# Minibinder substitutions against an LprI family protein

The target was a lysozyme inhibitor LprI family protein from an unclassified Gilvimarinus.

Target sequence: MKPLLTLCVLLSATAPCLADCYDNAITQTELNRCACSQADDAQQQLHQVLASLHRLYADDEAFLQALTQAQSQWAASLEADLALKYPLAEKQAVYGSAYPLCLNSYRTELINARIAFLQQWLEGVEEGDVCSGSLMPAPAD

Starting minibinder sequence: SLYKKAMKEFGELLSEEFSGEEISIEEAKEVAKKFFEKNKAEGFEEFEKVFDKTMKGREEISLNEAKQQLGLALSIAQEELEEKAQ

The two are predicted to dock like this:
Amino acid sequence: MKPLLTLCVLLSATAPCLADCYDNAITQTELNRCACSQADDAQQQLHQVLASLHRLYADDEAFLQALTQAQSQWAASLEADLALKYPLAEKQAVYGSAYPLCLNSYRTELINARIAFLQQWLEGVEEGDVCSGSLMPAPAD
Amino acid sequence: SLYKKAMKEFGELLSEEFSGEEISIEEAKEVAKKFFEKNKAEGFEEFEKVFDKTMKGREEISLNEAKQQLGLALSIAQEELEEKAQ
Repeated sequence: MKPLLTLCVLLSATAPCLADCYDNAITQTELNRCACSQADDAQQQLHQVLASLHRLYADDEAFLQALTQAQSQWAASLEADLALKYPLAEKQAVYGSAYPLCLNSYRTELINARIAFLQQWLEGVEEGDVCSGSLMPAPAD
Repeated sequence: SLYKKAMKEFGELLSEEFSGEEISIEEAKEVAKKFFEKNKAEGFEEFEKVFDKTMKGREEISLNEAKQQLGLALSIAQEELEEKAQ
């Protein structure tokens, strides 16, 4: 079975993926860029997880419709949670030059929590769990 | 990667072309079509099938959701094309 991580992902992320962006960042501008890139990578991973779910559950229209609705509401909730933490309008003036680092680090944290939640549907649950719902005992295909 | 390039360009096209808070599904699809044409990328037919299926019953969406749903549809379509090539 060929894994999703085979050639394209590894080749696309050549030498830079072998070094932590933060290990080479010294200035606030460089730290801000690392956090932005980290958030972009988390977003890409989320979409990869969602694509796997769409493939695994391809014949389950009810689940896929529910997944789409849940993700739409979660995306709005993500933006609301960012605004909850950083509600003032003049972001750099109020929160300082590290604001992009802080915002994107928090965004990454929220995205990673969602990825972990969704990965349950890829991993499945122990057989005999009467509360499993749409969660499978193992990946269907 | 094509995904990261697409997400950047979707965001740019959406912000440049639309001033409202919401756009139609057809307007979002046109953004993707422009991306595929500009970059001479293959697979728009598969992308369109996926996008139409995931957006079934939706008429308007926010610009932020449009960007996310376009990126998701691209990820699904790329995975399906990779599977067929095996």

All structures and binding outcomes described here were computed predictions, not measurements.

## 1. R58Y and Q68D

With R58Y and Q68D, the modelled interaction became stronger than in the starting design. In a binder loop, Arg58 had only grazed target Ser72, whereas Tyr58 rested against target Thr68. On helix 4, Asp68 kept the glutamine's hydrogen bonds to target Gln43 and His47 and added a side-chain bond to that histidine. Either the aromatic packing or the carboxylate, a good hydrogen-bond acceptor, could have helped. This candidate became the current lead.

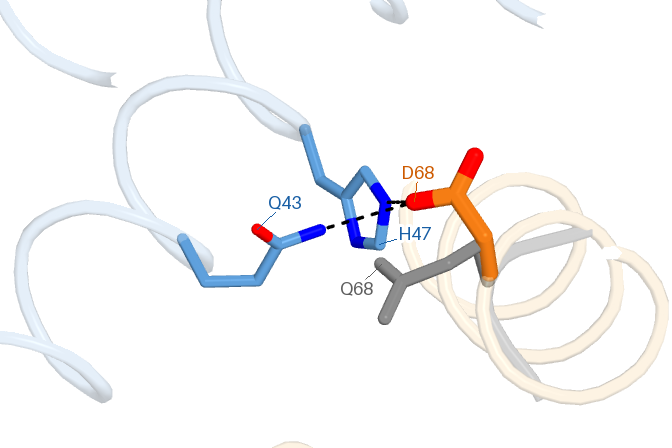
Q68D beside target Gln43 and His47, with the old side chain gray, the new one orange and target residues blue. Only one of the repeated predictions is pictured each time, with dashes for its possible hydrogen bonds; only those that persist from model to model count as bonds in the text.

## 2. S1Y, K53V and S75Y

Adding S1Y, K53V and S75Y made the modelled interaction much weaker, so the current lead stayed. Binder positions 1 and 53 lost marginal contacts. On helix 4, Ser75 had lain against target His47, and Tyr75 also reached target Gln48 and Ala51. The ring may have been too bulky for this close approach between helices, although its effect was not isolated.

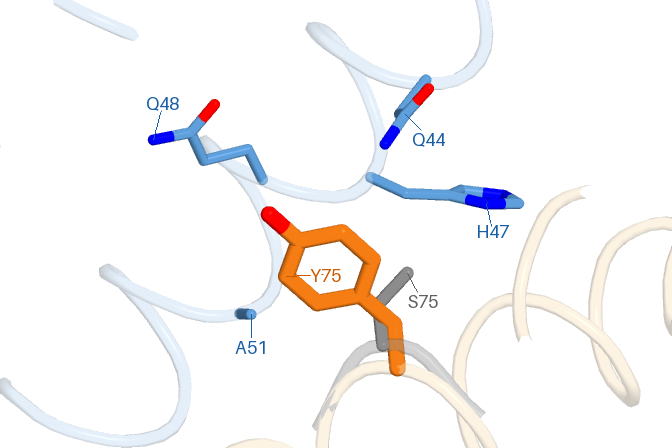
S75Y with target Gln44, His47, Gln48 and Ala51.

## 3. Y3I, L72A and E79A

The candidate carrying Y3I, L72A and E79A had a far weaker modelled interaction and was dropped. Binder Tyr3 had covered target Gln44 and His47, Leu72 had met target His47 and Leu50, and Glu79 had formed a salt bridge with target Arg55. Afterwards the binder could not be placed reliably, plausibly because trimming all three side chains removed too much of its binding face.

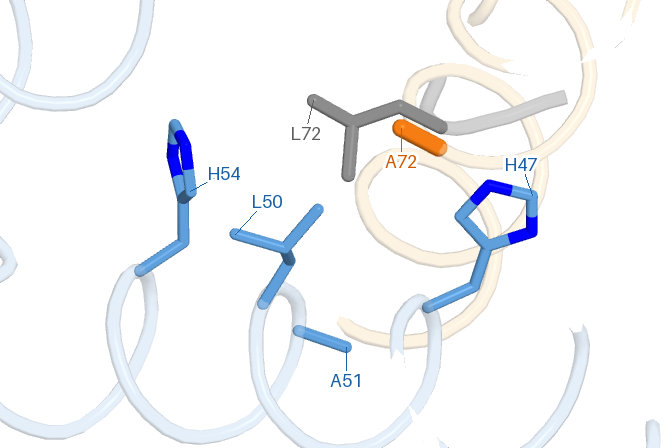
L72A with target His47, Leu50, Ala51 and His54.

## 4. K56H, D68T and E79D

K56H, D68T and E79D left the modelled interaction about the same and were not kept. Binder His56 lacked the lysine's salt bridge to target Glu61, and Thr68 gave up the aspartate's hydrogen bonds. However, Asp79 still paired with target Arg55, binder Glu83 joined it there, and Leu72 gained a backbone hydrogen bond to target His47. These gains may have offset the losses.

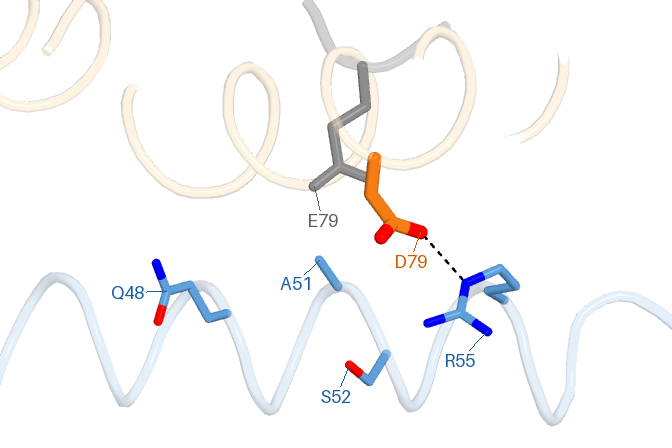
E79D with target Gln48, Ala51, Ser52 and Arg55.

## 5. N64Y and Q69N

After N64Y and Q69N, both on helix 4, the modelled interaction was essentially unchanged. Two previously marginal positions became engaged: Tyr64 leaned on target Glu79, and Asn69 hydrogen-bonded to target Ser72. Binder Glu65 lost its own bond to that serine, suggesting an exchange of partners with little net benefit. The current lead was retained.

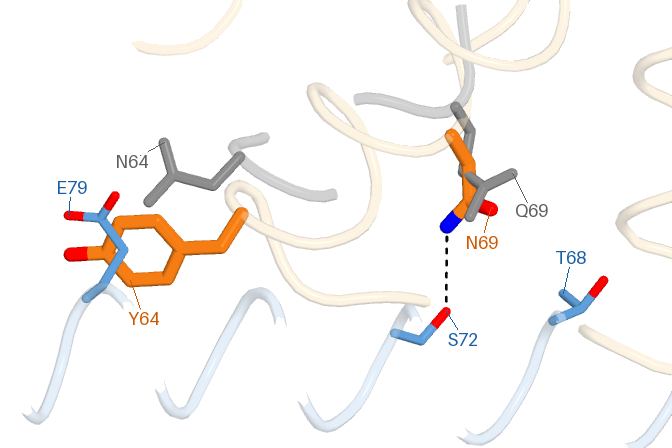
N64Y and Q69N with target Thr68, Ser72 and Glu79.

## 6. S75V and E79I

S75V and E79I strengthened the modelled interaction, and both entered the current lead. Val75 extended the serine's contact with target His47 to Gln48, plausibly filling the gap between helices with a compact nonpolar group. Ile79 lay against target Arg55 in place of the old salt bridge, while binder Glu83 took over the charge pairing.

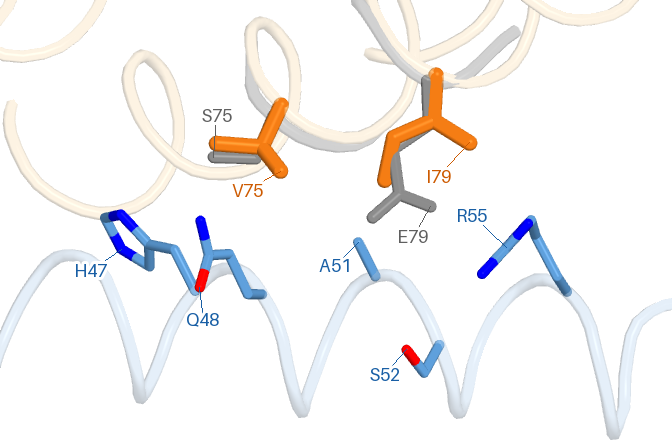
E79I and S75V with target His47, Gln48, Ala51, Ser52 and Arg55.

## 7. Y3H and I76V

Y3H with I76V weakened the modelled interaction sharply, and neither was kept. On helix 1, His3 preserved the hydrogen bond to target His47, but its packing moved off that ring to target Gln43 and Gln44. Val76 touched target Ala51 and His54, as isoleucine had. Both replacements were smaller, so a looser fit was a possible cause.

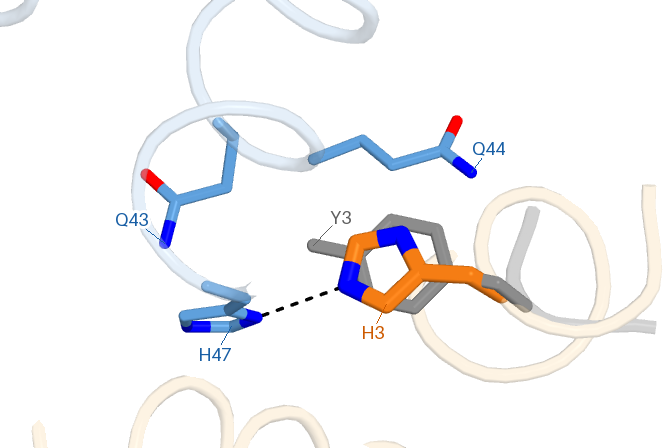
Y3H with target Gln43, Gln44 and His47.

## 8. D68L and I76N

Under D68L and I76N, the modelled interaction became much weaker. The binder docked differently: Leu68 met target Gln45, Ile115 and Gln119, and Asn76 hydrogen-bonded to target Ser52. Removing the aspartate's bonds to target Gln43 and His47 while making a hydrophobic contact polar probably undermined the original arrangement. The candidate was discarded.

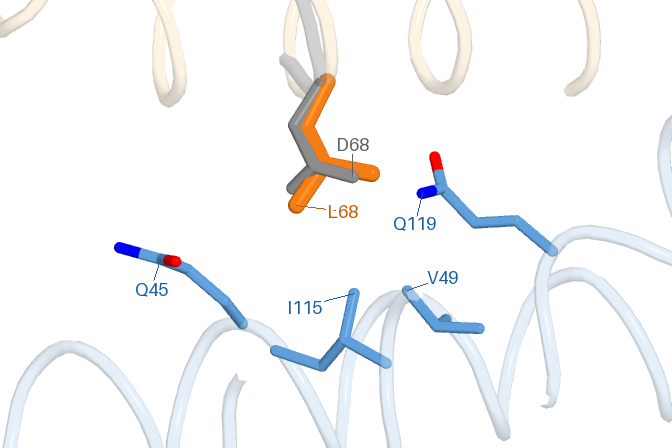
D68L with target Gln45, Val49, Ile115 and Gln119, the old binder laid onto the new pose.

## 9. Y3T, Q69Y and I79Q

Combining Y3T, Q69Y and I79Q gave a far weaker modelled interaction, leaving the current lead in place. Thr3 lost the tyrosine's hold on target His47, and binder Asp68 lost its side-chain bonds to target Gln43 and His47. Tyr69 gained hydrogen bonds around target Thr68 and Ser72, as did Gln79 with target Gln48 and Arg55, but these apparently could not replace the central contacts.

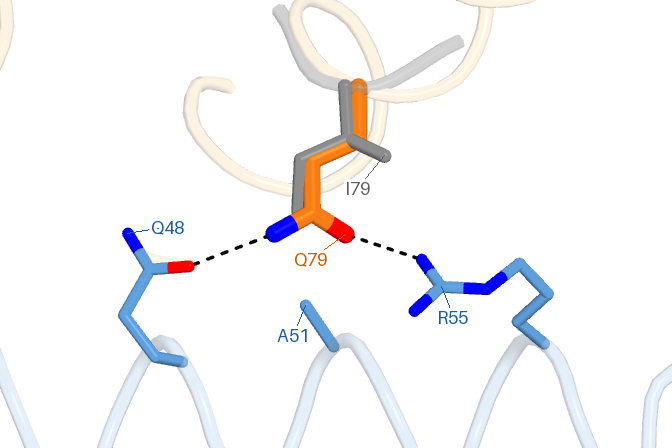
I79Q with target Gln48, Ala51 and Arg55.

## 10. L13K, S15K and I79E

L13K, S15K and I79E made no appreciable difference to the modelled interaction and were not adopted. The two helix 1 positions had no stable target contact before or after. Binder Glu79 recovered its salt bridge with target Arg55 as Glu83 lost its own. Isoleucine thus seemed dispensable, pointing to Val75 as the likelier source of the gain in candidate 6.

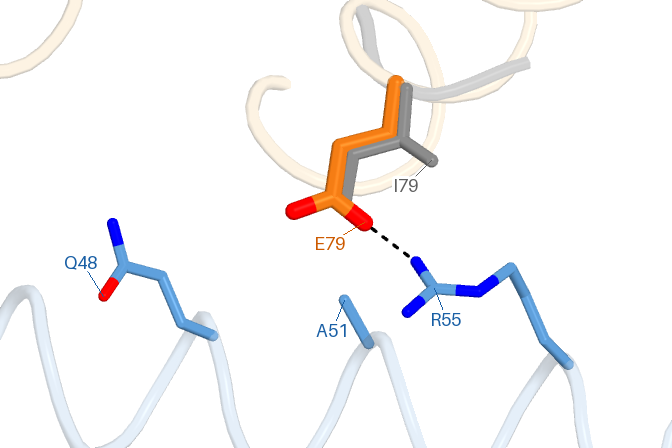
I79E with target Gln48, Ala51 and Arg55.

## 11. Q69F, L72K and V75A

With Q69F, L72K and V75A, the modelled interaction weakened greatly, and the candidate was set aside. The binder shifted, with Phe69 only brushing target Ser72 and Ala75 no longer reaching target Gln48. Lys72 retained the leucine's neighbours, target His47 and Leu50, but bringing a charge to this partly nonpolar patch may have been costly.

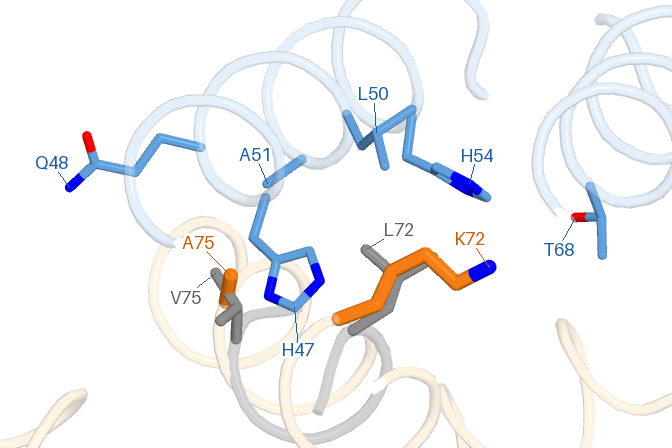
L72K and V75A with target His47, Gln48, Leu50, Ala51, His54 and Thr68.

## 12. N64G and L72F

N64G and L72F produced a much weaker modelled interaction and were rejected. Gly64 lost only a faint contact with target Glu79, while Phe72 added target His54 to the leucine's partners, so the contacts did not explain the result. Glycine might have destabilised helix 4, or the rigid ring might have fitted poorly.

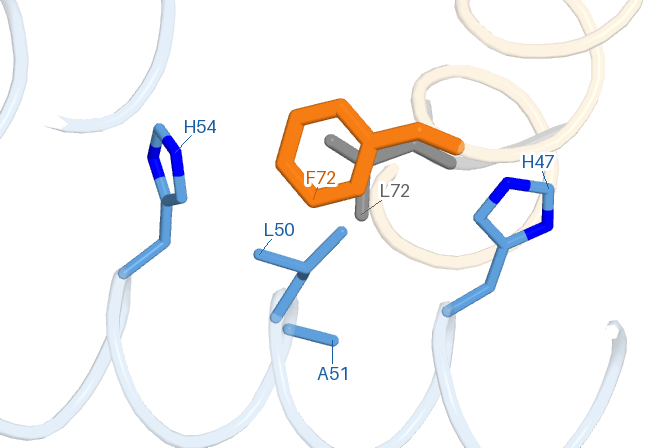
L72F with target His47, Leu50, Ala51 and His54.

## 13. N64A, L72I and I79E

N64A, L72I and I79E made the modelled interaction stronger, and this candidate became the current lead. Ala64 settled against target Glu79, and Ile72 reached target Gln71 as well as His47 and Leu50. Binder Asp68 traded its bond to target Gln43 and its backbone bond to His47 for a bond to target Gln71 and contact with Ala75. Binder Glu79 only skimmed the surface. A closer fit along the target helix bearing Gln71 could explain the gain, though no substitution was tested alone.

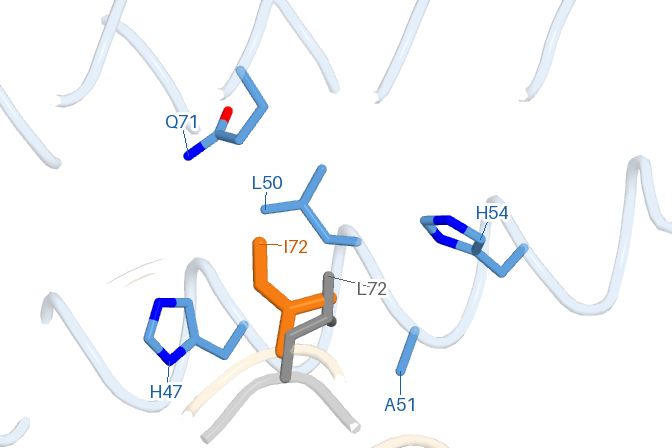
L72I with target His47, Leu50, Ala51, His54 and Gln71.

## 14. D68L and V75T

Pairing D68L with V75T left the modelled interaction far weaker, so neither went forward. Leu68 touched target His47 but could not reproduce the aspartate's hydrogen bonds to it and to target Gln71. Thr75, shaped like valine but more polar, lost contact with target Ala51. Polarity may have been mismatched at both positions.

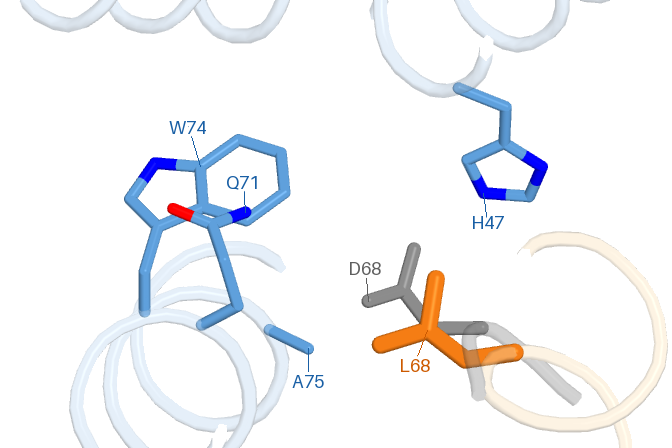
D68L with target His47, Gln71, Trp74 and Ala75.

## 15. Q69R and I72M

Q69R and I72M greatly weakened the modelled interaction, and the current lead stood. Arg69 hydrogen-bonded to the backbone of target Thr68, whereas glutamine had bonded to target Ser72. Met72 kept target His47 and Leu50 but lost Gln71, and binder Thr54 and Tyr58 came away from target Thr68. The longer, flexible side chains may have disturbed neighbouring packing.

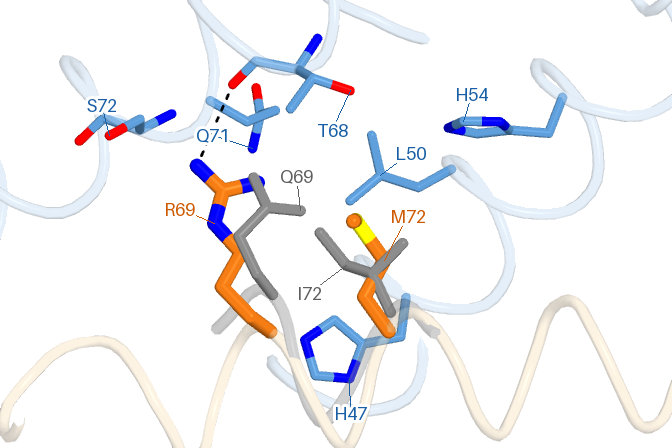
I72M and Q69R with target His47, Leu50, His54, Thr68, Gln71 and Ser72.

## 16. D68W and V75A

For D68W and V75A, the modelled interaction was much weaker. Trp68 spread across a broad target patch including Leu46, Trp74, Leu78 and Ile111, but lacked the aspartate's side-chain hydrogen bonds. Binder Ala75 no longer reached target Gln48 or Ala51. The extra hydrophobic contact apparently did not compensate, and the candidate was dropped.

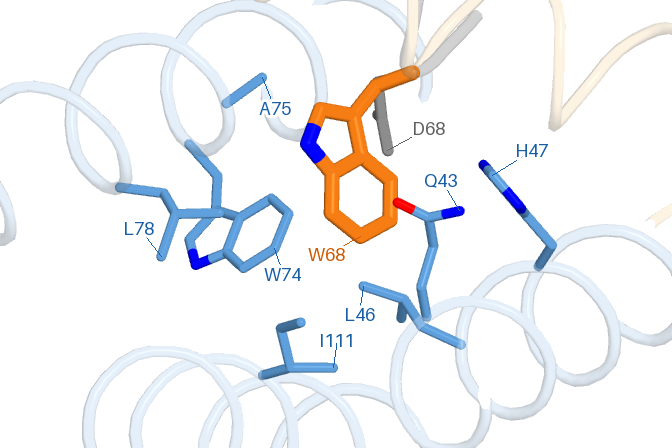
D68W with target Gln43, Leu46, His47, Trp74, Ala75, Leu78 and Ile111.

## 17. A64Q and E83T

Introducing A64Q and E83T weakened the modelled interaction substantially, and both were discarded. Gln64 still met target Glu79, while Thr83 lost a slight contact with target Arg55. Binder Asp68 also disengaged from target Gln71 and Ala75, so the larger glutamine may have held that stretch of helix 4 away.

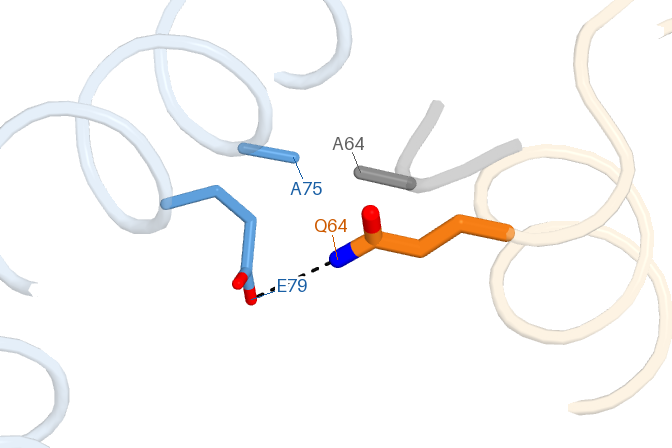
A64Q with target Ala75 and Glu79.

## 18. T54I and I72L

T54I and I72L yielded a weaker modelled interaction and were not retained. On helix 3, Ile54 only brushed target Thr68, where threonine had packed. Leu72 and binder Asp68 both lost target Gln71, and Ala64 left target Glu79. This partial reversal of candidate 13 supported a role for isoleucine's branching at position 72, although T54I could also have contributed.

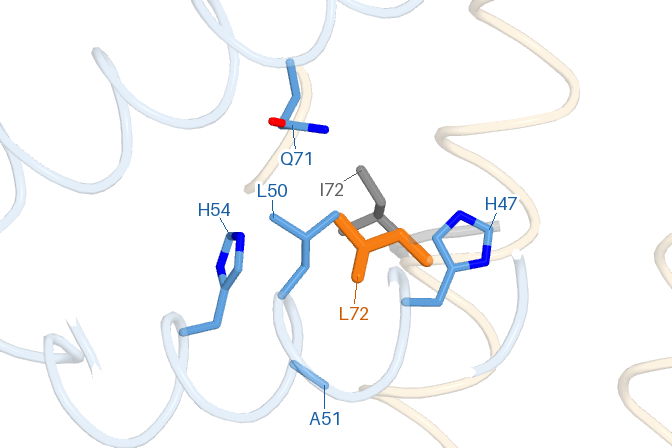
I72L with target His47, Leu50, Ala51, His54 and Gln71.

## 19. E65D, D68N and E83F

With E65D, D68N and E83F, the modelled interaction got weaker, and the current lead was kept. Asp65 added a hydrogen bond to target Ser72, but neutral Asn68 held only target His47, losing Gln71 and Ala75. Phe83 found no stable partner. The losses at binder position 68 offered a plausible but unisolated explanation.

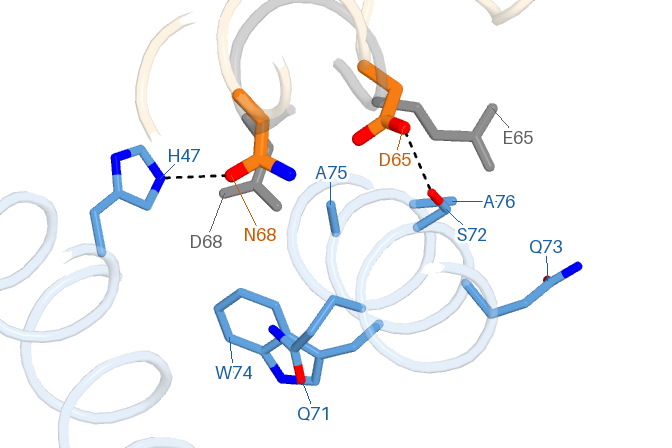
D68N and E65D with target His47, Gln71, Ser72, Gln73, Trp74, Ala75 and Ala76.

## Final design

Candidate 13 was the best overall, with a far stronger modelled interaction than the starting design and a confidently predicted interface. It carried R58Y, N64A, Q68D, L72I and S75V, with position 79 back at its original glutamate.

Final sequence: SLYKKAMKEFGELLSEEFSGEEISIEEAKEVAKKFFEKNKAEGFEEFEKVFDKTMKGYEEISLAEAKDQLGIALVIAQEELEEKAQ

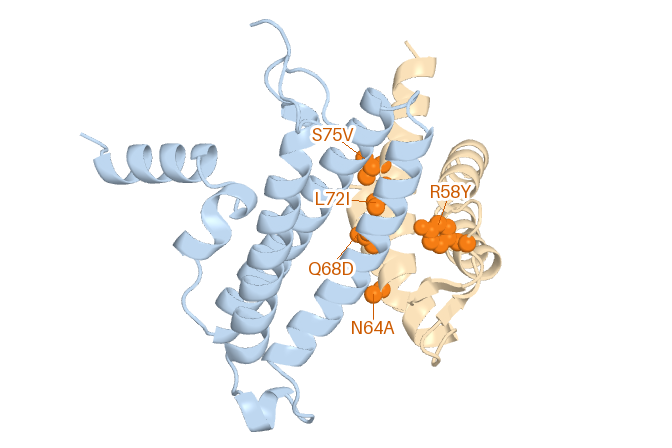
The final complex, with the target pale blue, the binder pale orange and side chains that differ from the start as orange spheres.

## What the predictions favored

The predictions favored a binder that surrounded target His47, using aromatic, hydrogen-bonding Tyr3 and nonpolar Met7 from helix 1, with Asp68, Ile72 and Val75 from helix 4. Position 68 suited a short polar side chain, with aspartate in the best design and threonine tolerated in one combination. Branched aliphatic residues at binder positions 72, 75 and 76 covered target Leu50, Ala51 and His54. At the edges, binder Lys4 paired with target Asp41, Thr54 and Tyr58 met target Thr68, Glu65 and Gln69 met target Ser72, and a small Ala64 fitted against target Glu79. Binder position 79 accepted either an acid or isoleucine.

Candidates were predicted to bind more weakly when they shrank Tyr3 or Ile76, placed leucine or tryptophan at 68, put a tiny, charged, aromatic or flexible residue at 72, or used alanine, threonine or tyrosine at 75. Because substitutions came in groups, these preferences remained inferences. Overall, the predictions favored a close, chemically matched fit around target His47 over simply touching more of the target.